# Mutations in a nanobody designed against an SCP-2 sterol transfer family protein

The surface covered by the starting nanobody was a largely hydrophobic patch of helices and strands, bordered by more polar residues, on an SCP-2 sterol transfer family protein from a Gammaproteobacteria bacterium. All structures and outcomes were computed, with a predicted score standing in for laboratory measurement.

Target sequence: MGFKFLSDEWFAEVDKIREEAGDLEIPEQLADLKLNLVITEAPQGDAQMLMNGGNIEKGNDPDCATTLTVPYDLAKKLFIDGDNQAAMQGFMSGQIKVDGDMSKLMSMQTVQPSDKQQELQEKIRSMTEA

Starting nanobody: QVQLVESGGGSVQAGGSLRLSCAASGNIDSIIFLGWFRQGPGKEREGVASIDPGDGTAYYTDSVKGRFTISQDNAKNTIYLQMNSLKPEDTAMYFCAGEEPRKGWYNIIPLFDYWGRGTQVTVSS

A model of the two together, with the target as the first chain:
Amino acid sequence: MGFKFLSDEWFAEVDKIREEAGDLEIPEQLADLKLNLVITEAPQGDAQMLMNGGNIEKGNDPDCATTLTVPYDLAKKLFIDGDNQAAMQGFMSGQIKVDGDMSKLMSMQTVQPSDKQQELQEKIRSMTEA
Amino acid sequence: QVQLVESGGGSVQAGGSLRLSCAASGNIDSIIFLGWFRQGPGKEREGVASIDPGDGTAYYTDSVKGRFTISQDNAKNTIYLQMNSLKPEDTAMYFCAGEEPRKGWYNIIPLFDYWGRGTQVTVSS
């Protein structure tokens, strides 16, 4: 039995896994990547998250230049199911809304997360209810 | 390295047709998504159509459904956009774009890794 995506219990487990992981060896090019995420239509209400260095934190950063607004089911496909096609399809259909400046994100598009970041993300995926 | 080169743009009257081509070259085995985007005068770039090169599944924005058809010729590493029943609002610079697989949560960011220089389509009333 897993944790429901974006529930309070899910965030608590994410924090625990993050603390246990230690140094993630985040590439320098990703360390500056900050992206606010607003997840709509979640069962527990809208969620605010920050992608910081390629990792997820609860809450938005008011200094962040860019916000993506994404419906819950699509966000689950992307973060949990690993559906590489879902983001572009959502963007082309208008489901993903982008507010702010995309230019910094475009400069970082070729950089991949470290092996340790990928291991962390996989642990979180595996404990998330399908 | 991947290069994308568009061709086939031009001027037509409303109701006409054009066929755009996008030839891909270089290290193309890494591309998981190919698509067409456009940018009209004073507007932001928007998606038009895309194709999954693996199974040929096509996706279209609502404003072009039924009028535009995306297709591929894998032997030539080329995708096409057949544009029928063209309207003045279809006037734009049309770009071909390609995406490499992203690992982890960067897959939420709807960015393409490779872009062509574009081909102009002008539809007069």

Numbering is sequential along each chain rather than by an antibody scheme. Every mutation was in the nanobody, and each candidate was built on and compared with the incumbent, the best design up to that point.

## 1. Trp105→Tyr

Trp105, in CDR3, packed against target Ile56, Phe79, Gln121 and Ile124 and hydrogen-bonded to the Phe79 backbone. With tyrosine there, the candidate ranked worse. No reliable pose emerged, perhaps because the smaller ring could not reproduce the indole's packing and hydrogen bond.

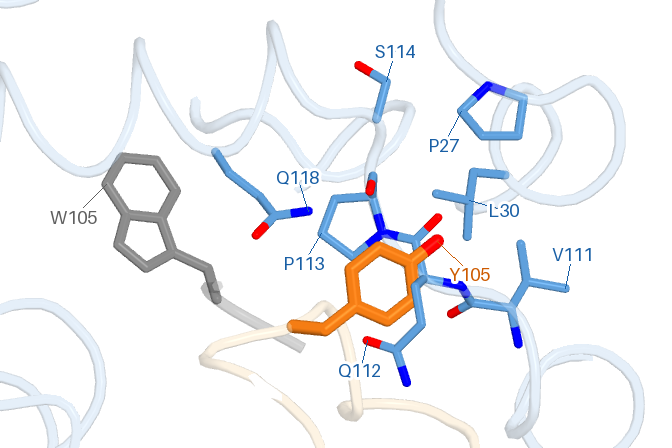
Trp105→Tyr laid onto the incumbent's pose near target Leu30, Pro113 and Gln118, with the old side chain gray, the new one orange and target residues blue. Here and below, any dashes link polar atoms that lie close in one sampled model; some don't hold up in repeat predictions, and the text doesn't count them.

## 2. Trp105→Ile + Ile108→Tyr

Trp105 became isoleucine, while Ile108, which contacted target Leu37, Leu78 and Phe79, became tyrosine. The pair was inferior by the score, and its placement was uncertain. Either losing the indole or crowding a greasy site with a phenol could have been responsible.

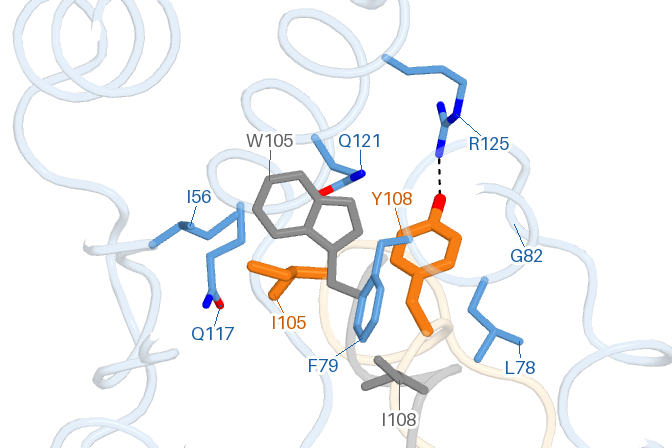
Trp105→Ile + Ile108→Tyr with target Ile56, Leu78, Phe79 and Gln121.

## 3. Gly104→Asn + Tyr106→Pro

Gly104 only grazed target Gln121 and Arg125, whereas Tyr106 lay against target Leu30, Leu33, Gly54 and Pro113. Substituting asparagine and proline gave a worse ranking and no dependable pose. Both mutations restrict the backbone, and proline also removes an aromatic surface.

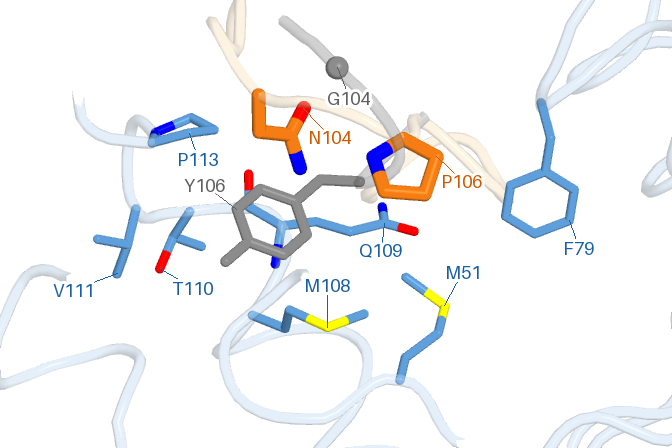
Gly104→Asn + Tyr106→Pro with target Met51, Phe79, Val111 and Pro113.

## 4. Ser50→Arg

Ser50, in CDR2, rested against target Met92. The arginine candidate ranked worse and could not be positioned with confidence. A long, charged side chain probably fitted poorly beside the methionine.

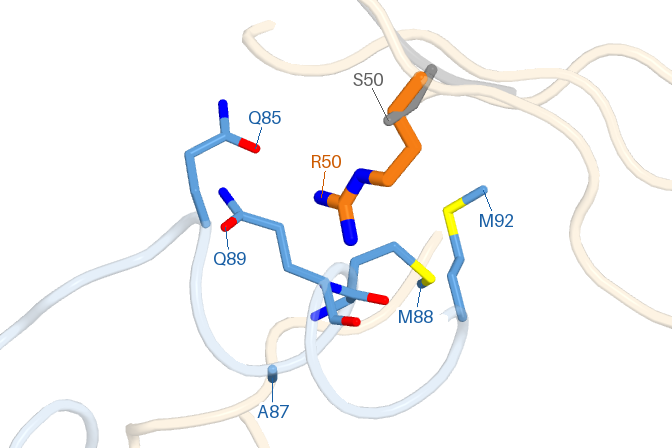
Ser50→Arg laid onto the incumbent's pose near target Met88, Gln89 and Met92.

## 5. Ile32→Glu + Pro110→Gly

Ile32, in CDR1, touched target Asn84 and made a backbone hydrogen bond to Gln85; Pro110, in CDR3, packed on target Met88 and Phe91. With glutamate and glycine in their places, the candidate was far superior by the score and became the incumbent.

Neither new residue held a consistent contact, but the pose shifted. Nanobody Leu34 and Phe37 reached target Met88 and Phe91, respectively, while nanobody Phe33 left target Gln85 and Met88. Glycine may have freed CDR3 to settle differently, although this pair did not separate the two effects.

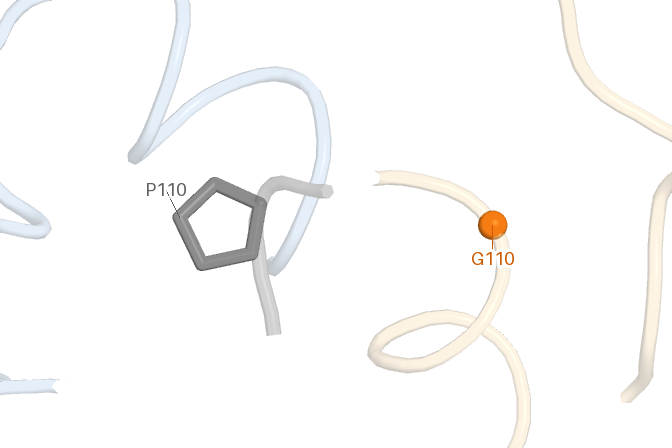
Pro110→Gly, with the earlier nanobody laid onto the candidate's pose and no target residue near enough to draw.

## 6. Gly110→Pro + Leu111→Gln

Proline returned at position 110, where glycine had no lasting contact, and glutamine replaced Leu111, which sat against target Ala87, Met88 and Phe91. This ranked far worse. The pose moved again: Pro110 met target Phe91, Gln111 merely brushed target Met108, and nanobody Phe37 lost target Phe91 and Met92. Renewed stiffness or a polar group at a hydrophobic site could explain the decline.

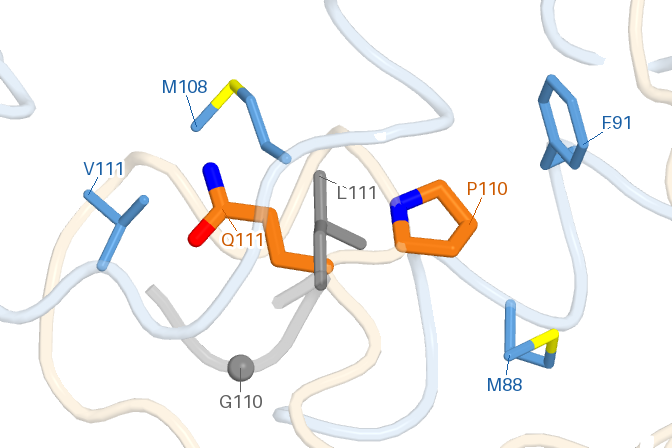
Gly110→Pro + Leu111→Gln, with the earlier nanobody laid onto the candidate's pose, near target Met88, Phe91 and Met108.

## 7. Leu111→Ala + Phe112→Tyr

Leu111 was shortened to alanine, and Phe112, nestled among target Leu35, Met102, Leu105 and Met106, became tyrosine. By the score the result was far inferior, with no trustworthy pose. Alanine may have left a gap, and the added hydroxyl may have lacked a partner among these nonpolar residues.

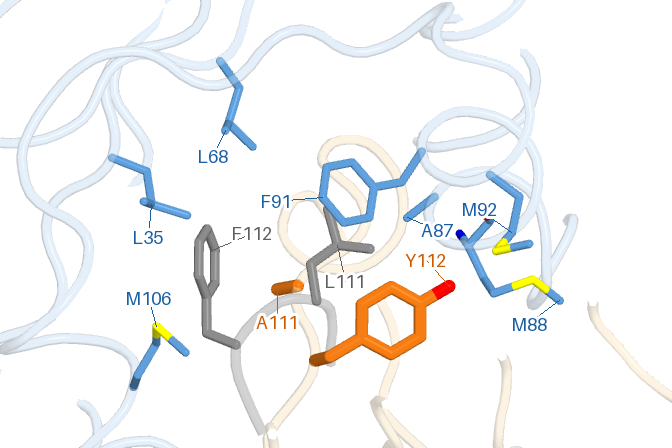
Leu111→Ala + Phe112→Tyr laid onto the incumbent's pose near target Leu35, Met88, Phe91 and Met106.

## 8. Leu34→Trp + Tyr59→Asp

Leu34 (CDR1) and Tyr59 (CDR2) contacted target Met88 and Met92, respectively. The candidate carrying tryptophan and aspartate ranked far better and took over as incumbent.

Trp34 had no persistent target contact, and Asp59 only skimmed target Met92. Elsewhere, nanobody Phe33 gained target Met88 and Met92 and nanobody Arg45 gained target Phe91, while two CDR3 hydrogen bonds to target Asn84 disappeared. The benefit was probably indirect and could not be assigned to either mutation.

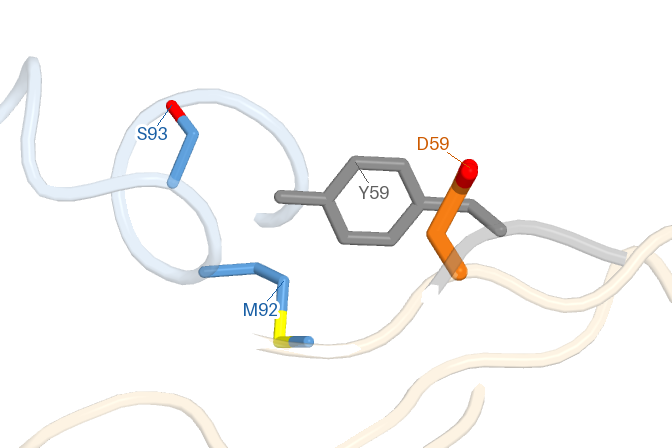
Tyr59→Asp with target Met92 and Ser93.

## 9. Tyr106→Leu + Asn107→Phe

Tyr106 now hydrogen-bonded to the backbones of target Gly54 and Gln117 and packed on Pro113 and Gln121; Asn107 lightly touched target Leu78, Asp83, Gln85 and Ala87. Leucine and phenylalanine at these positions ranked far worse, leaving the pose unresolved. Leucine cannot make the hydroxyl's bonds, and phenylalanine may have been too bulky beside the target's polar loop.

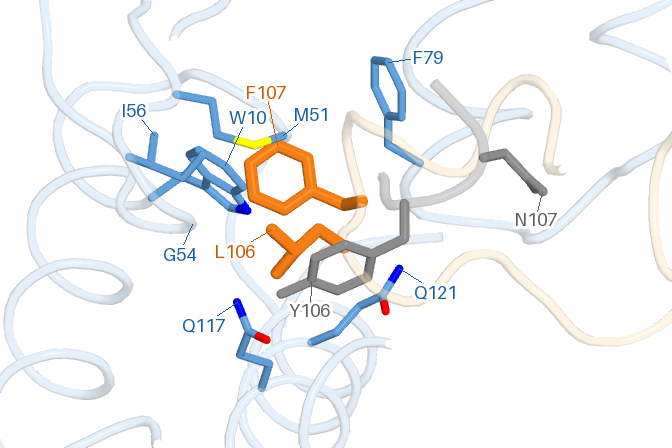
Tyr106→Leu + Asn107→Phe with target Gly54, Phe79, Gln117 and Gln121.

## 10. Ile108→Phe

Ile108 packed against target Leu37, a strand residue. Phenylalanine proved far inferior by the score and yielded no convincing pose. As with tyrosine earlier, an aromatic ring seemed the wrong size or shape, even though this one was wholly hydrophobic.

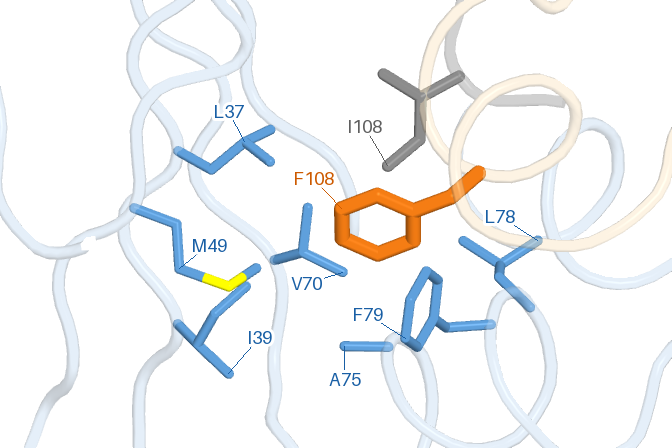
Ile108→Phe with target Leu37, Val70, Leu78 and Phe79.

## 11. Gly98→Ser + Asn107→Arg

Gly98, marginally in contact with target Met88, became serine, and Asn107, loosely beside target Asp83 and Gln85, became arginine. The ranking was far worse, and no pose was well supported. Such light contacts explained little, though either site may have lacked room.

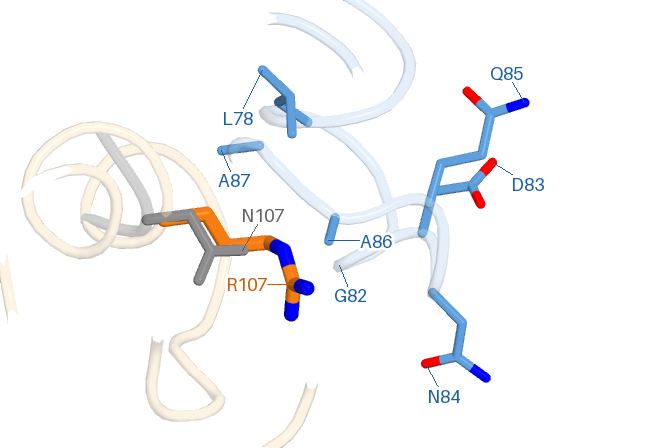
Asn107→Arg with target Leu78, Asp83, Asn84 and Gln85.

## 12. Glu32→Asp + Asn107→Asp

Aspartate replaced both Glu32, which grazed target Asn84 and Ala86, and the lightly engaged Asn107. The candidate was about level by the score, so the incumbent stayed. Asp32 contacted target Gln85, and Asp107 hydrogen-bonded to the backbones of target Ala86 and Ala87. The cost of desolvating a charge may have offset these additions.

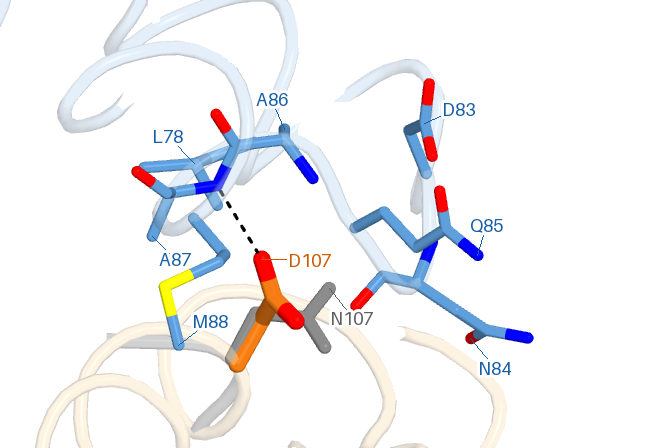
Asn107→Asp with target Leu78, Asn84, Gln85, Ala86 and Ala87.

## 13. Tyr114→Phe

Tyr114, at the end of CDR3, leaned on target Thr110. Removing its hydroxyl made the candidate rank far worse. Phe114 only brushed target Gln109, and nanobody Arg102 and Leu111 lost target Gln112 and Leu68, respectively. The hydroxyl may have helped organize the loop, but the contacts did not account for so large a drop.

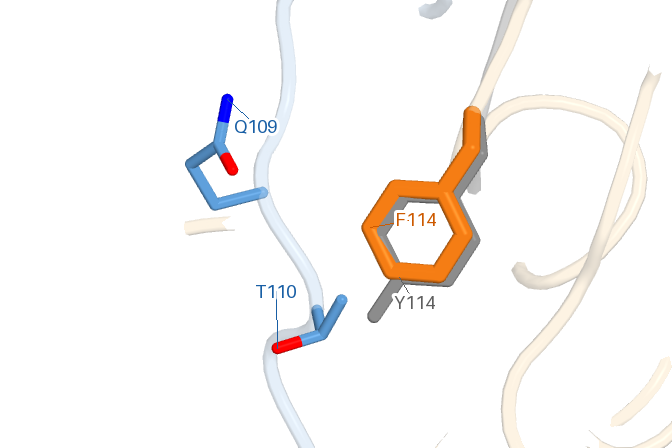
Tyr114→Phe with target Gln109 and Thr110.

## 14. Glu32→Ile

Glu32, only faintly touching target Asn84 and Ala86, reverted to the original isoleucine. This candidate was superior by the score and became the incumbent.

Ile32 packed on both residues, and nanobody Arg102 exchanged target Val111 and Gln112 for a backbone hydrogen bond with Asn84. Nanobody Tyr114 lost target Thr110, so that contact was dispensable. An uncharged side chain apparently lay better against this loop, which suggested that Gly110 had driven the gain in candidate 5.

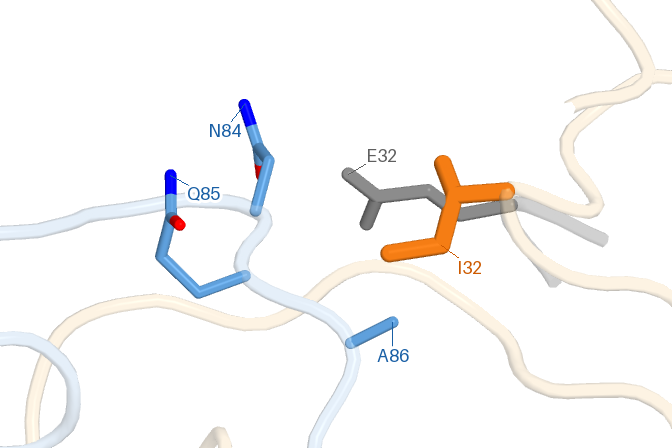
Glu32→Ile with target Asn84, Gln85 and Ala86.

## 15. Gly104→Ala + Asn107→Val

By now, the Gly104 backbone hydrogen-bonded to target Gly82 and Asp83, and Asn107 bonded to the backbones of target Leu78, Gly82, Asn84 and Gln85. Alanine and valine together were far inferior by the score, with no settled pose. Valine lacks the amide needed for that network, and alanine may have strained the turn.

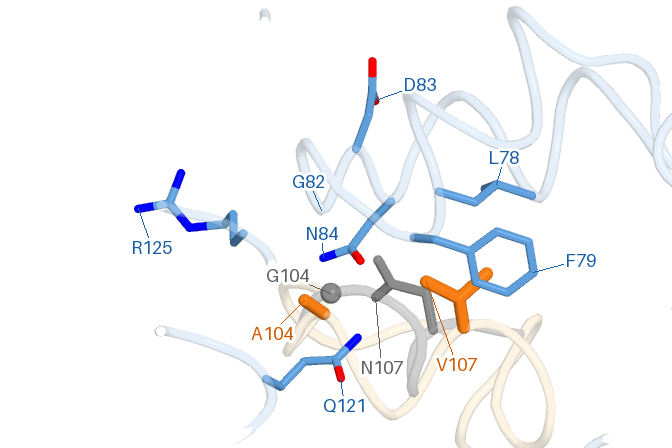
Gly104→Ala + Asn107→Val with target Leu78, Gly82, Asp83 and Asn84.

## 16. Arg102→Gln + Phe112→Tyr

Arg102 shared a backbone hydrogen bond with target Asn84, and Phe112 was surrounded by target Leu35, Leu68, Met102, Leu105 and Met106. Introducing glutamine and tyrosine ranked far worse and left the placement in doubt. Since glutamine could keep a backbone bond, the hydroxyl was the likelier cause, though it was never tested alone.

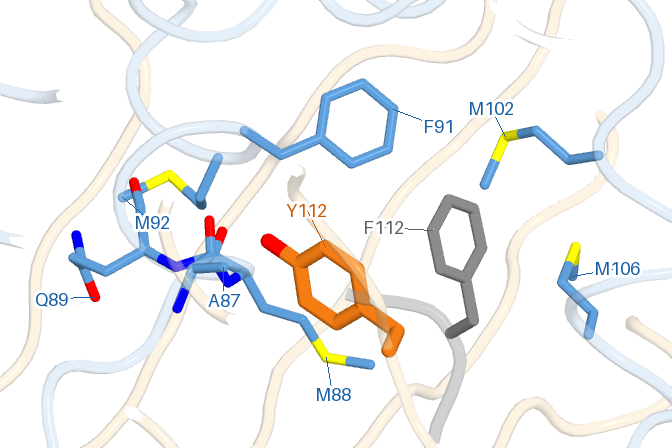
Phe112→Tyr laid onto the incumbent's pose near target Phe91, Met102 and Met106.

## 17. Phe112→Leu

Phe112, in the same hydrophobic cluster, was changed to leucine. The candidate ranked far worse, and no credible pose was found. Taken with the tyrosine results, this suggested that the site needed a full, nonpolar ring.

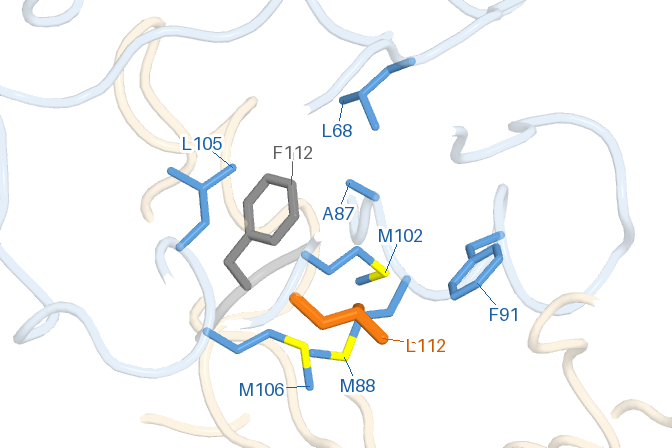
Phe112→Leu laid onto the incumbent's pose near target Leu68, Met102, Leu105 and Met106.

## The best design and what the predictions favor

Candidate 14 was best overall, ranking far better than the start, with a confidently predicted interface. It carried Leu34→Trp + Tyr59→Asp + Pro110→Gly.

Final nanobody: QVQLVESGGGSVQAGGSLRLSCAASGNIDSIIFWGWFRQGPGKEREGVASIDPGDGTADYTDSVKGRFTISQDNAKNTIYLQMNSLKPEDTAMYFCAGEEPRKGWYNIIGLFDYWGRGTQVTVSS

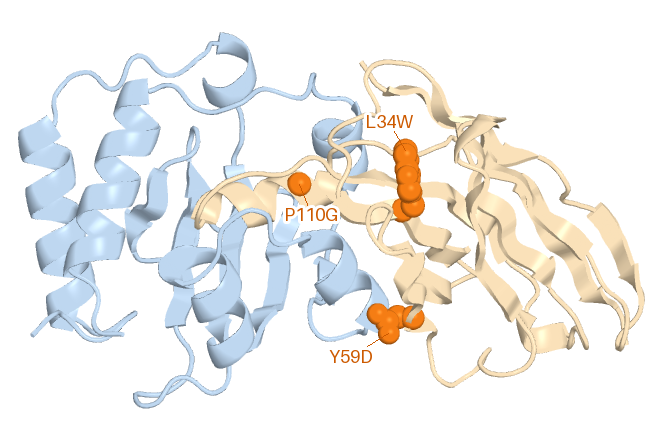
The final complex, with the target pale blue, the nanobody pale orange and side chains that differ from the start as orange spheres.

The predictions favored closely fitted hydrophobic side chains in CDR3: tryptophan at 105 against target Ile56, Phe79 and Ile124, isoleucine at 108 near target Leu68 and Phe79, and phenylalanine at 112 among target Leu35, Met102, Leu105 and Met106. Nanobody Phe33, Phe37, Leu111 and Trp115 covered the target helix bearing Met88, Phe91 and Met92.

At the polar border, the favored design used Gly104 and a small polar residue at 107 to hydrogen-bond along the target's Gly82–Gln85 loop, and Tyr106 to bond to target Gly54; these preferences rested on paired mutations. Isoleucine was preferred to glutamate at nanobody position 32, and tyrosine to phenylalanine at 114. Gly110, Trp34 and Asp59 appeared in the largest gains despite little direct contact, so their likely contribution was to loop shape and pose.

The predictions argued against shrinking Trp105 or Phe112, placing a ring at 108 or putting arginine at 50. Less certainly, they also disfavored polar groups at 111 and 112, bulk at 107 and loss of glycine at 104 or 110.